Side-chain replacements in a minibinder against an Aquimarina lipoprotein

Target, a lipoprotein from Aquimarina or possibly one domain of it: MIDLRIKTKNTPLVILIFFLISLGCKNNQEKSSYLKTFYVKNPKVNERNVGKIIFDSELDTIKTGEKDLKSTTLFLGKFKSIHTIKELEQMHQSLDTFGFIEKRNDTIYFDYEFDKLGTFYLDGYIEEKVFLDNYYKNGKSRLITNQIKISKKVKVIEK

Starting binder, 63 residues: MKAFRFRTRKSDSKLLADLIFELEMYAENGRSKESIKKLIRVVIKAVEGEIEYERFQQDVDAD

Predicted complex (target, then binder):
């Protein structure tokens, strides 16, 4: 757990947050380091399936109190191509949502079903959000959002 | 490609649009009244200009 409230009194907040992000970047990770599992069973047409995503939460260790908010949401669509997060944000109305509020978990379950044969993508992003009420000395609140792009190619076959 | 980006939001309208969309989703998905009240408080703080907002993206792959 990181107590950012103490550090911001003596240093610019931007520098502290950048330092924490740099530590993650210093691991020189690899793309899959924050996405441990994206499990999708090969779907058959008109068959409902449940999948799961297991990911490394960047924000899970932030301690929250009663007036704070912590949430994790998966925005997921069925498309013939992969999109950027920016594009997906512009089409939120076309996305399914899954996830939880106030529950800290690195696992998100989702369901999917296809009504046509062929190759598609389960395409979307995970959005972690932490709101810290009255976090700063001047009474301002802090909102941190982390977005993780995900995509999985699927082949839909006959029953 | 690993792209761990640090990005600060420059526009209050973008933040508000994002929060309003999430409030719509809470309402449409039958979230608890308590959860909705919490998100409404966040929206109010954003309207009042009382939030320091930080956004990060892990958009690591081009197609």
């Amino acid at each position: 757990m990181i107590d950012l409230r103490i550090k911001t009194k003596n240093t610019p907040l931007v520098i502290l947050i950048f330092f924490l992000i740099s530590l993650g970047c210093k691991n020189n990770q690899e793309k899959s380091s924050y996405l441990k599992t994206f499990y999708v069973k090969n779907p058959k047409v008109n068959e409902r399936n449940v999948g799961k995503i297991i990911f490394d939460s960047e924000l899970d260790t932030i301690k929250t109190g009663e007036k704070d908010l912590k949430s994790t949401t998966l925005f997921l669509g069925k498309f013939k191509s992969i999109h950027t997060i920016k594009e997906l944000e512009q089409m939120h109305q076309s996305l399914d949502t899954f996830g939880f509020i106030e529950k800290r978990n690195d696992t998100i379950y989702f369901d999917y079903e296809f009504d046509k044969l062929g190759t598609f993508y389960l395409d979307g992003y995970i959005e972690e959000k932490v709101f810290l009420d009255n976090y700063y000395k001047n009474g301002k609140s802090r909102l941190i959002t982390n977005q993780i792009k995900i995509s999985k190619k699927v082949k839909v076959i006959e029953k | 490609m690993k792209a761990f980006r640090f990005r600060t939001r420059k526009s209050d309208s973008k933040l508000l649009a994002d929060l309003i969309f999430e409030l719509e989703m809470y309402a449409e998905n039958g979230r608890s009244k308590e959860s909705i009240k919490k998100l409404i408080r966040v929206v109010i703080k954003a309207v009042e200009g009382e939030i320091e907002y930080e956004r990060f993206q892990q958009d690591v792959d081009a197609d």

The site centred on target residues S141 to K149, which paired through backbone hydrogen bonds with binder residues 50 to 58, mostly in the second strand. The binder's first helix lay against target F75, H92 and T97, and its second against target L69, F131 and D133. All structures and effects described here came from computation, not from experiment. Each mutant was made from the template, meaning the best design so far, and its replacements were kept only if predicted to improve on it.

1. On this prediction, N29→Y/E52→L would make binding much weaker. In the template, binder N29 only grazed target T97, whereas binder E52 lay against target Y136 and formed a salt bridge with target K140. Leucine could not supply that charge, a plausible cost, but the mutant had no reliable placement in which to check it.

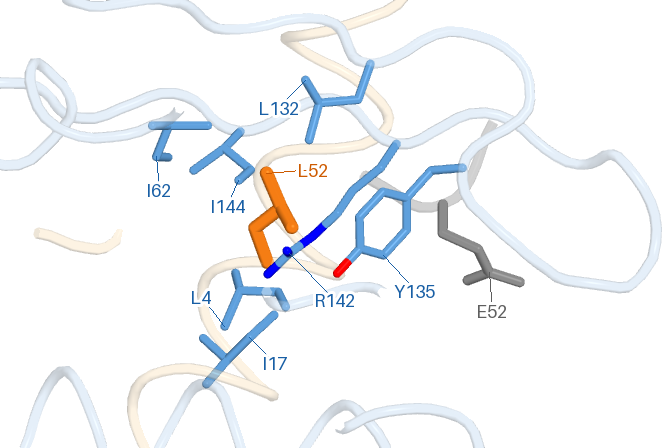
E52→L laid onto the template's pose, with the old side chain gray, the new one orange, and target residues including Y135, R142 and I144 blue. These views use one predicted model apiece and draw its polar contacts as dashes; the description keeps to bonds found in a majority of the models.

2. Predicted binding for F21→Y/L39→K was far weaker than for the template. Binder F21 had rested against target F75 and H92, and binder L39 had lightly touched target L69. Both replacements brought polar groups toward largely nonpolar neighbours, which may have been costly to desolvate. No dependable complex emerged.

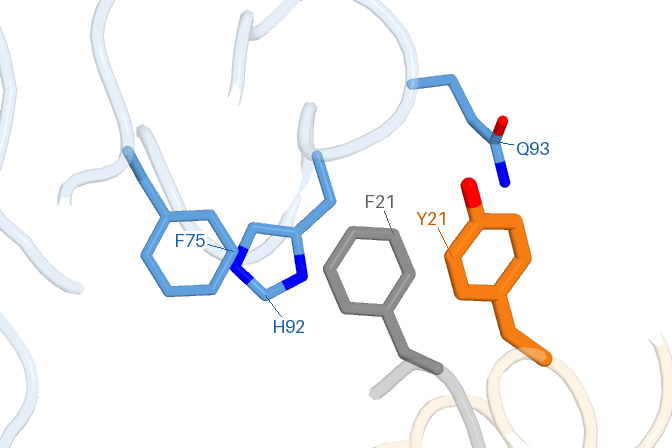
F21→Y laid onto the template's pose, beside target F75, H92 and Q93.

3. Relative to the template, R31→F/E50→M was predicted to disfavor complex formation strongly. Binder R31 had skimmed the target loop from G99 to I101, and binder E50 had bonded to target S141 through the backbone alone. These modest side-chain roles did not explain the loss, and the mutant's position was uncertain.

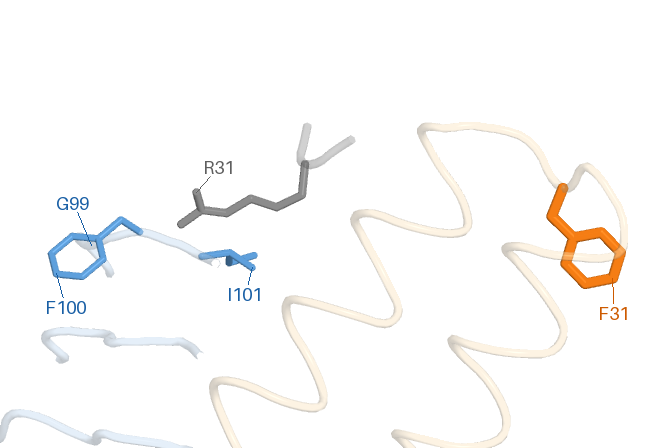
R31→F laid onto the template's pose, beside target G99, F100 and I101.

4. The E54→L/D61→P mutant was modelled as a much weaker binder than the template, with no trustworthy binding mode. Binder E54 had formed a salt bridge with target R142, while binder D61 had no lasting contact. Loss of the ion pair was the more visible cause, although proline might also have constrained the binder's tail.

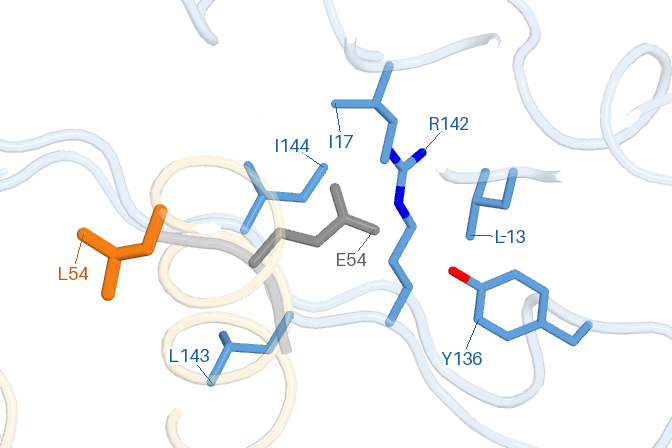
E54→L laid onto the template's pose, near target Y136, R142 and I144.

5. M25→T/F56→L, set against the template, was computed to bind far more weakly. Binder M25 had touched target T97, and the ring of binder F56 had covered target I144 and N146. Smaller side chains may have filled these positions poorly, but the mutant could not be placed with confidence.

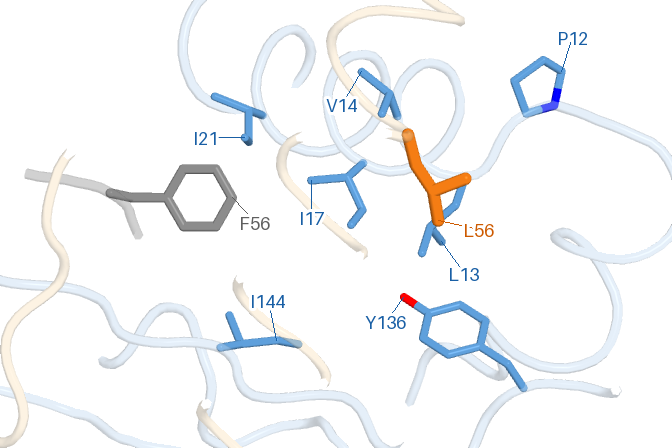
F56→L laid onto the template's pose, near target I17, Y136 and I144.

6. When L39→K/F56→I was introduced, the predicted complex was much weaker and its geometry unresolved. Lysine put a charge where the binder had brushed target L69, and isoleucine removed the flat ring from target I144 and N146. Both positions had been altered in earlier losses, never alone, so the blame could not be divided.

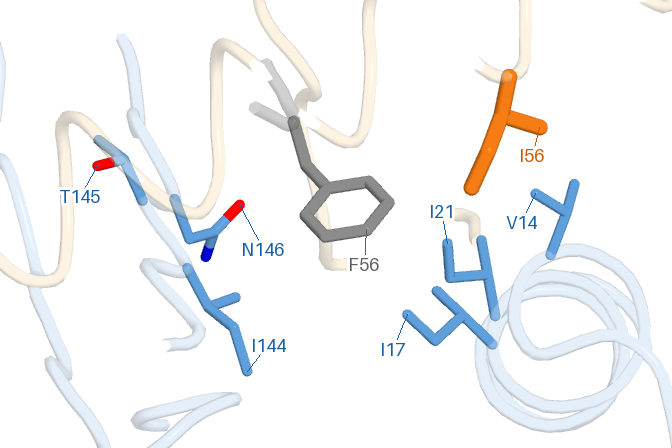
F56→I laid onto the template's pose, near target I144, T145 and N146.

7. E52→S/Y53→Q was expected to weaken binding greatly. Binder E52 had engaged target Y136 and K140, and binder Y53 had lain over target L143 and T145. No convincing arrangement was found for the mutant. Since both new residues could still make backbone bonds, the result suggested that strand pairing needed side-chain support.

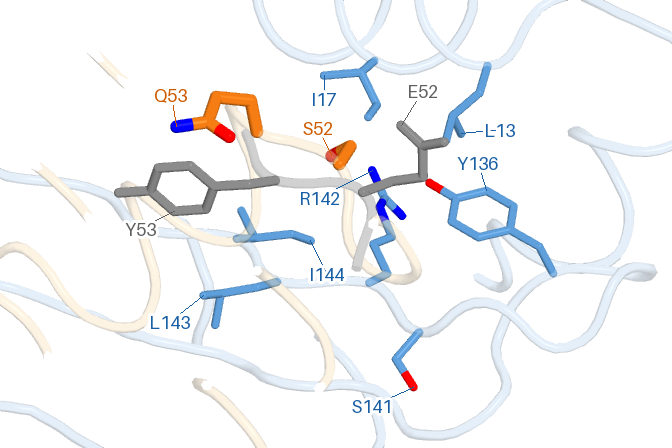
E52→S/Y53→Q laid onto the template's pose, near target Y136, S141 and L143.

8. Computed binding for R41→M/D61→L was about level with the template, which was retained. Binder R41 had touched target K67 and paired with target D133; neither new residue held a persistent contact. Binder M25 and L39 meanwhile settled against target T73 and L69, respectively. The salt bridge was apparently dispensable, or offset by this packing.

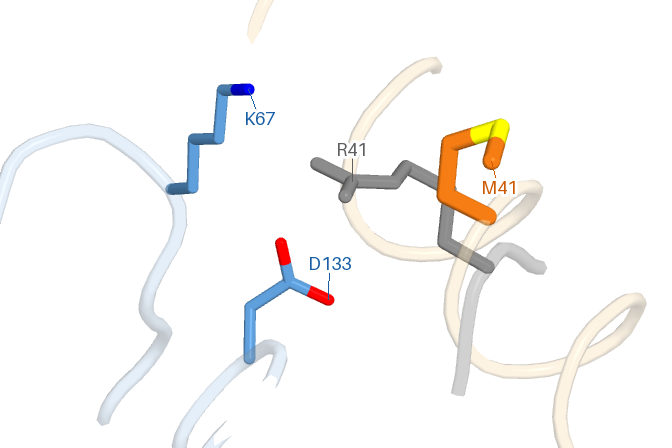
R41→M with target K67 and D133.

9. Relative to the template, E54→Y/Q57→N appeared in the model to disfavor complex formation, and left the binder's placement in doubt. Tyrosine removed the charge facing target R142. Asparagine shortened a side chain that had reached target I85 and hydrogen-bonded to target Q147. Either change could have accounted for the decline.

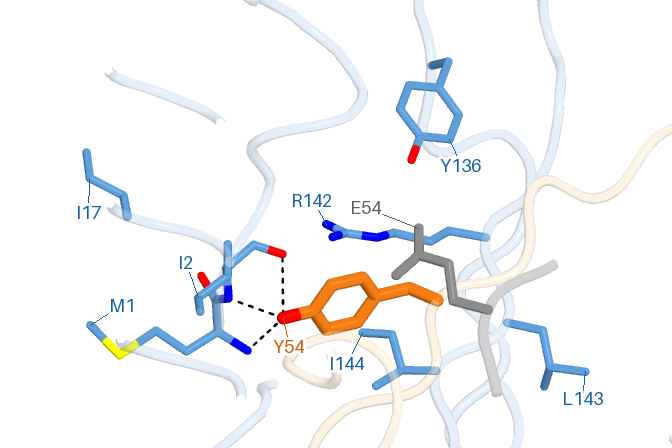
E54→Y with target residues including Y136, R142 and I144.

10. The K45→R/R55→W mutant was a stronger predicted binder than the template. Binder K45 had bonded to target D133 and N134. Arginine gave up the latter but kept the D133 salt bridge, lay against target F131, and hydrogen-bonded to target S141 and the G139 backbone, as suits a broad, flat guanidinium group. Binder W55 lost the old salt bridge to target E89, but kept a hydrogen bond to target Q147 and added packing there. As the binder shifted, its K38 reached the target D68 backbone and its R41 left target K67. Both replacements entered the template, their separate shares unknown.

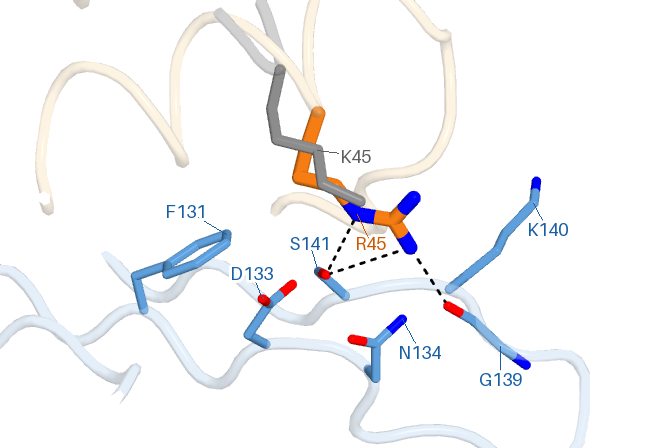
K45→R with target F131, D133, N134, G139 and S141.

11. E22→N/M25→L, compared with the new template, was computed to bind more strongly. Binder E22 had paired with target K129 but also sat near the like charge of target E127; neutral asparagine scarcely met either. Binder L25 kept methionine's contact with target T97 and added target F75. The binder moved again, its D18 taking over the place near target K129 and E127, and its K38 bonding to the target E66 backbone. Better nonpolar packing may have helped; relief of repulsion was less clear, since one acid had succeeded another. Both replacements were carried forward.

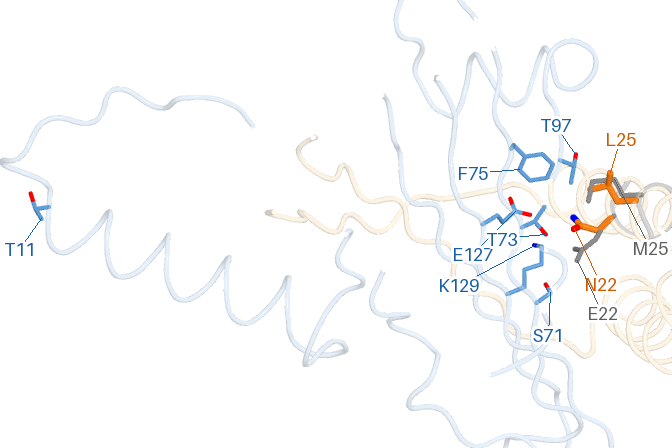
E22→N/M25→L with target F75, T97, E127 and K129.

12. With K10→Q/F56→I, the modelled complex became much weaker. Binder K10 had by now formed a salt bridge with target E89, which glutamine lost. Binder I56 still touched target I144 and N146 and added L59, but lost its backbone bond to target Q147. Further along, binder Q57 released target I85 and Q147, and binder Q58 its backbone bond to target K149. The end of the strand seemed to have loosened in a shifted pose, outweighing gains such as a hydrogen bond from binder Y26 to target S71.

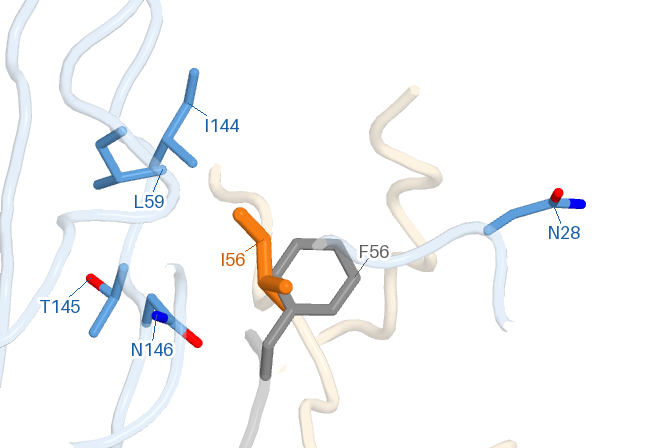
F56→I with target L59, I144, T145 and N146.

13. On this prediction, Q57→H/Q58→I would make binding stronger. Histidine preserved the contact with target I85 and the hydrogen bond to target Q147, and also leaned against the latter. Isoleucine traded a hydrogen bond to target N146 for packing across target Y34, N146 and the already contacted I148, with backbone pairing intact. The binder's first strand also engaged, its A3 and R5 pairing with the backbones of target K31 and Q29. A nonpolar residue plausibly suited the patch at target Y34, though its effect was not isolated. Both replacements joined the template.

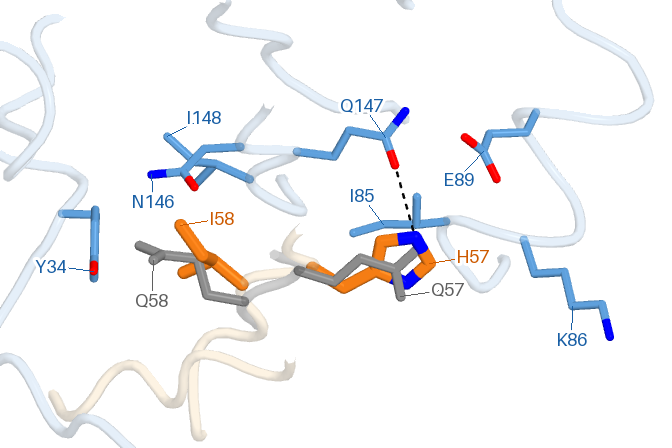
Q57→H/Q58→I with target Y34, I85, N146, Q147 and I148.

14. Predicted binding for R5→K/D18→S was roughly equal to that of the template, so neither replacement was kept. Lysine preserved the salt bridge to target E58 but lost arginine's contacts with target Q29 and N146, and binder A3 lost its bond to target K31. Serine gave up both attraction to target K129 and repulsion from target E127, which may have cancelled.

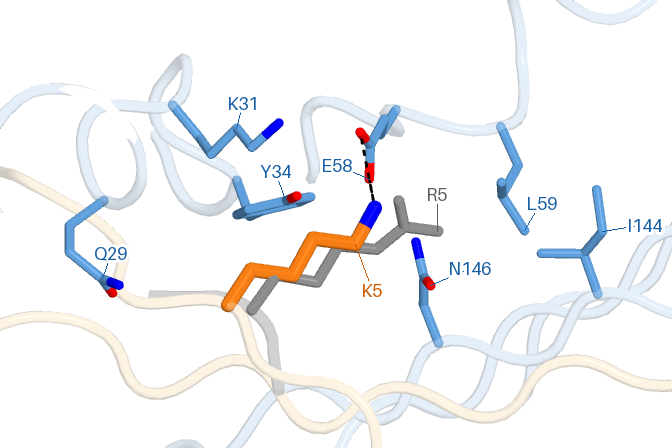
R5→K with target Q29, K31, E58 and N146.

15. Relative to the template, F21→L/E50→L was computed to disfavor the complex heavily, and no credible bound structure resulted. Binder F21 had nestled among target F75, H92 and Q93, while binder E50 showed only its backbone bond to target S141. With mutant 2, this suggested a close fit for phenylalanine, but position 50 had also been changed in the unfavorable mutant 3.

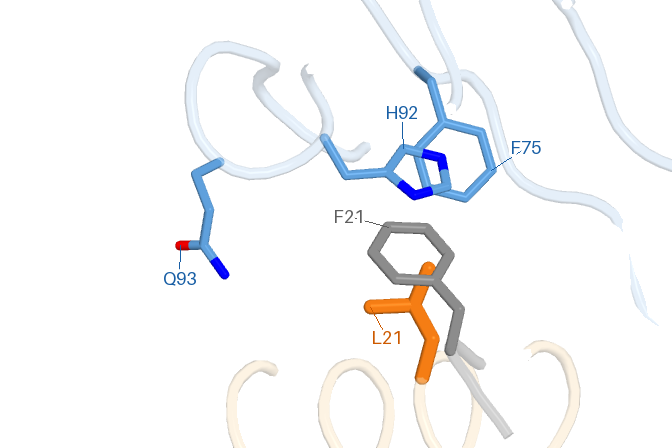
F21→L with target F75, H92 and Q93.

16. The Y53→V/F56→Y mutant was predicted to be a far weaker binder than the template. Valine still met target L143, and the new tyrosine kept the backbone pairing and the contact with target I144 while adding N146. The pose shifted, and binder E54 also reached target I144. The contacts did not explain so large a loss.

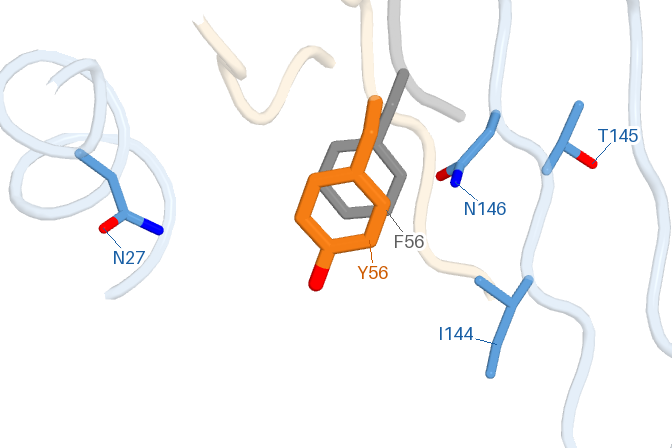
F56→Y with target N27, I144, T145 and N146.

17. R5→K/R31→A and the template were about equivalent in predicted binding, and the template stood. Lysine again held only the salt bridge to target E58. Binder R31 had come to rest on target F100 and I101, whereas alanine merely brushed I101. These peripheral contacts seemed to contribute little.

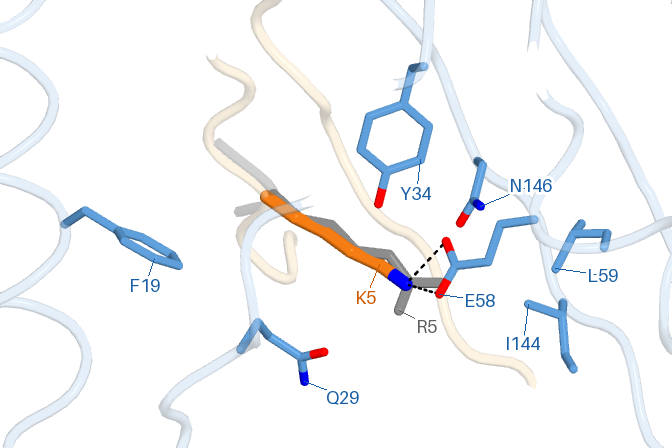
R5→K with target Q29, Y34, E58 and N146.

18. When R45→Q/Y53→D was introduced, the computed complex was weaker. Glutamine hydrogen-bonded to target D133 and S141 but lost the salt bridge and the contacts with target F131 and G139. Aspartate hardly reached target L143, which tyrosine had covered. Binder R41 and I51 also lost some packing nearby, suggesting a general loosening around target F131.

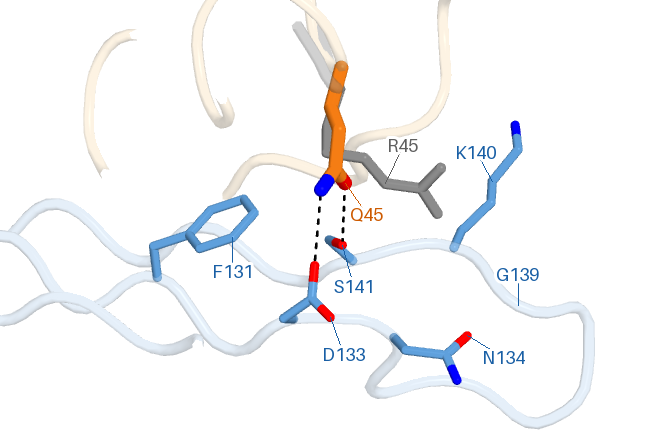
R45→Q with target F131, D133, G139 and S141.

The best design overall was mutant 13, carrying E22→N/M25→L/K45→R/R55→W/Q57→H/Q58→I. It was predicted to bind far better than the starting binder, and its interface was modelled with confidence.

Its sequence: MKAFRFRTRKSDSKLLADLIFNLELYAENGRSKESIKKLIRVVIRAVEGEIEYEWFHIDVDAD

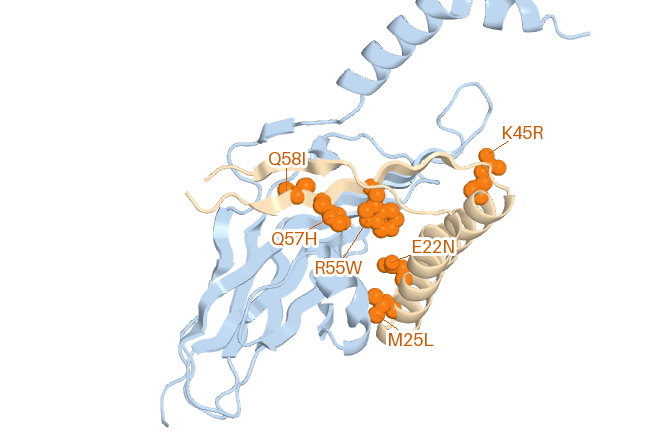
The whole final complex, with the target pale blue, the binder pale orange, and side chains that differ from the start as orange spheres.

The predictions favored a binder strand paired along target S141 to K149 and supported by matching side chains. On the binder, these were acids at 52 and 54 facing target K140 and R142, tyrosine at 53, phenylalanine at 56, hydrogen-bonding rings at 55 and 57 beside target Q147, and a nonpolar residue at 58. In the binder's helices, they favored F21 and L25 against target F75, a neutral residue at 22, and arginine at 45 spanning target F131, D133 and S141. Because replacements came in pairs, each preference remained an inference.

Binder positions 5, 18, 31, 41 and 61 each tolerated at least one replacement. The changes to avoid, on these predictions, were removing the binder's acids at 50, 52 or 54, placing lysine at 39 beside target L69, and exchanging binder F21, Y53 or F56, where even tyrosine for phenylalanine appeared only in mutants predicted to bind much more weakly.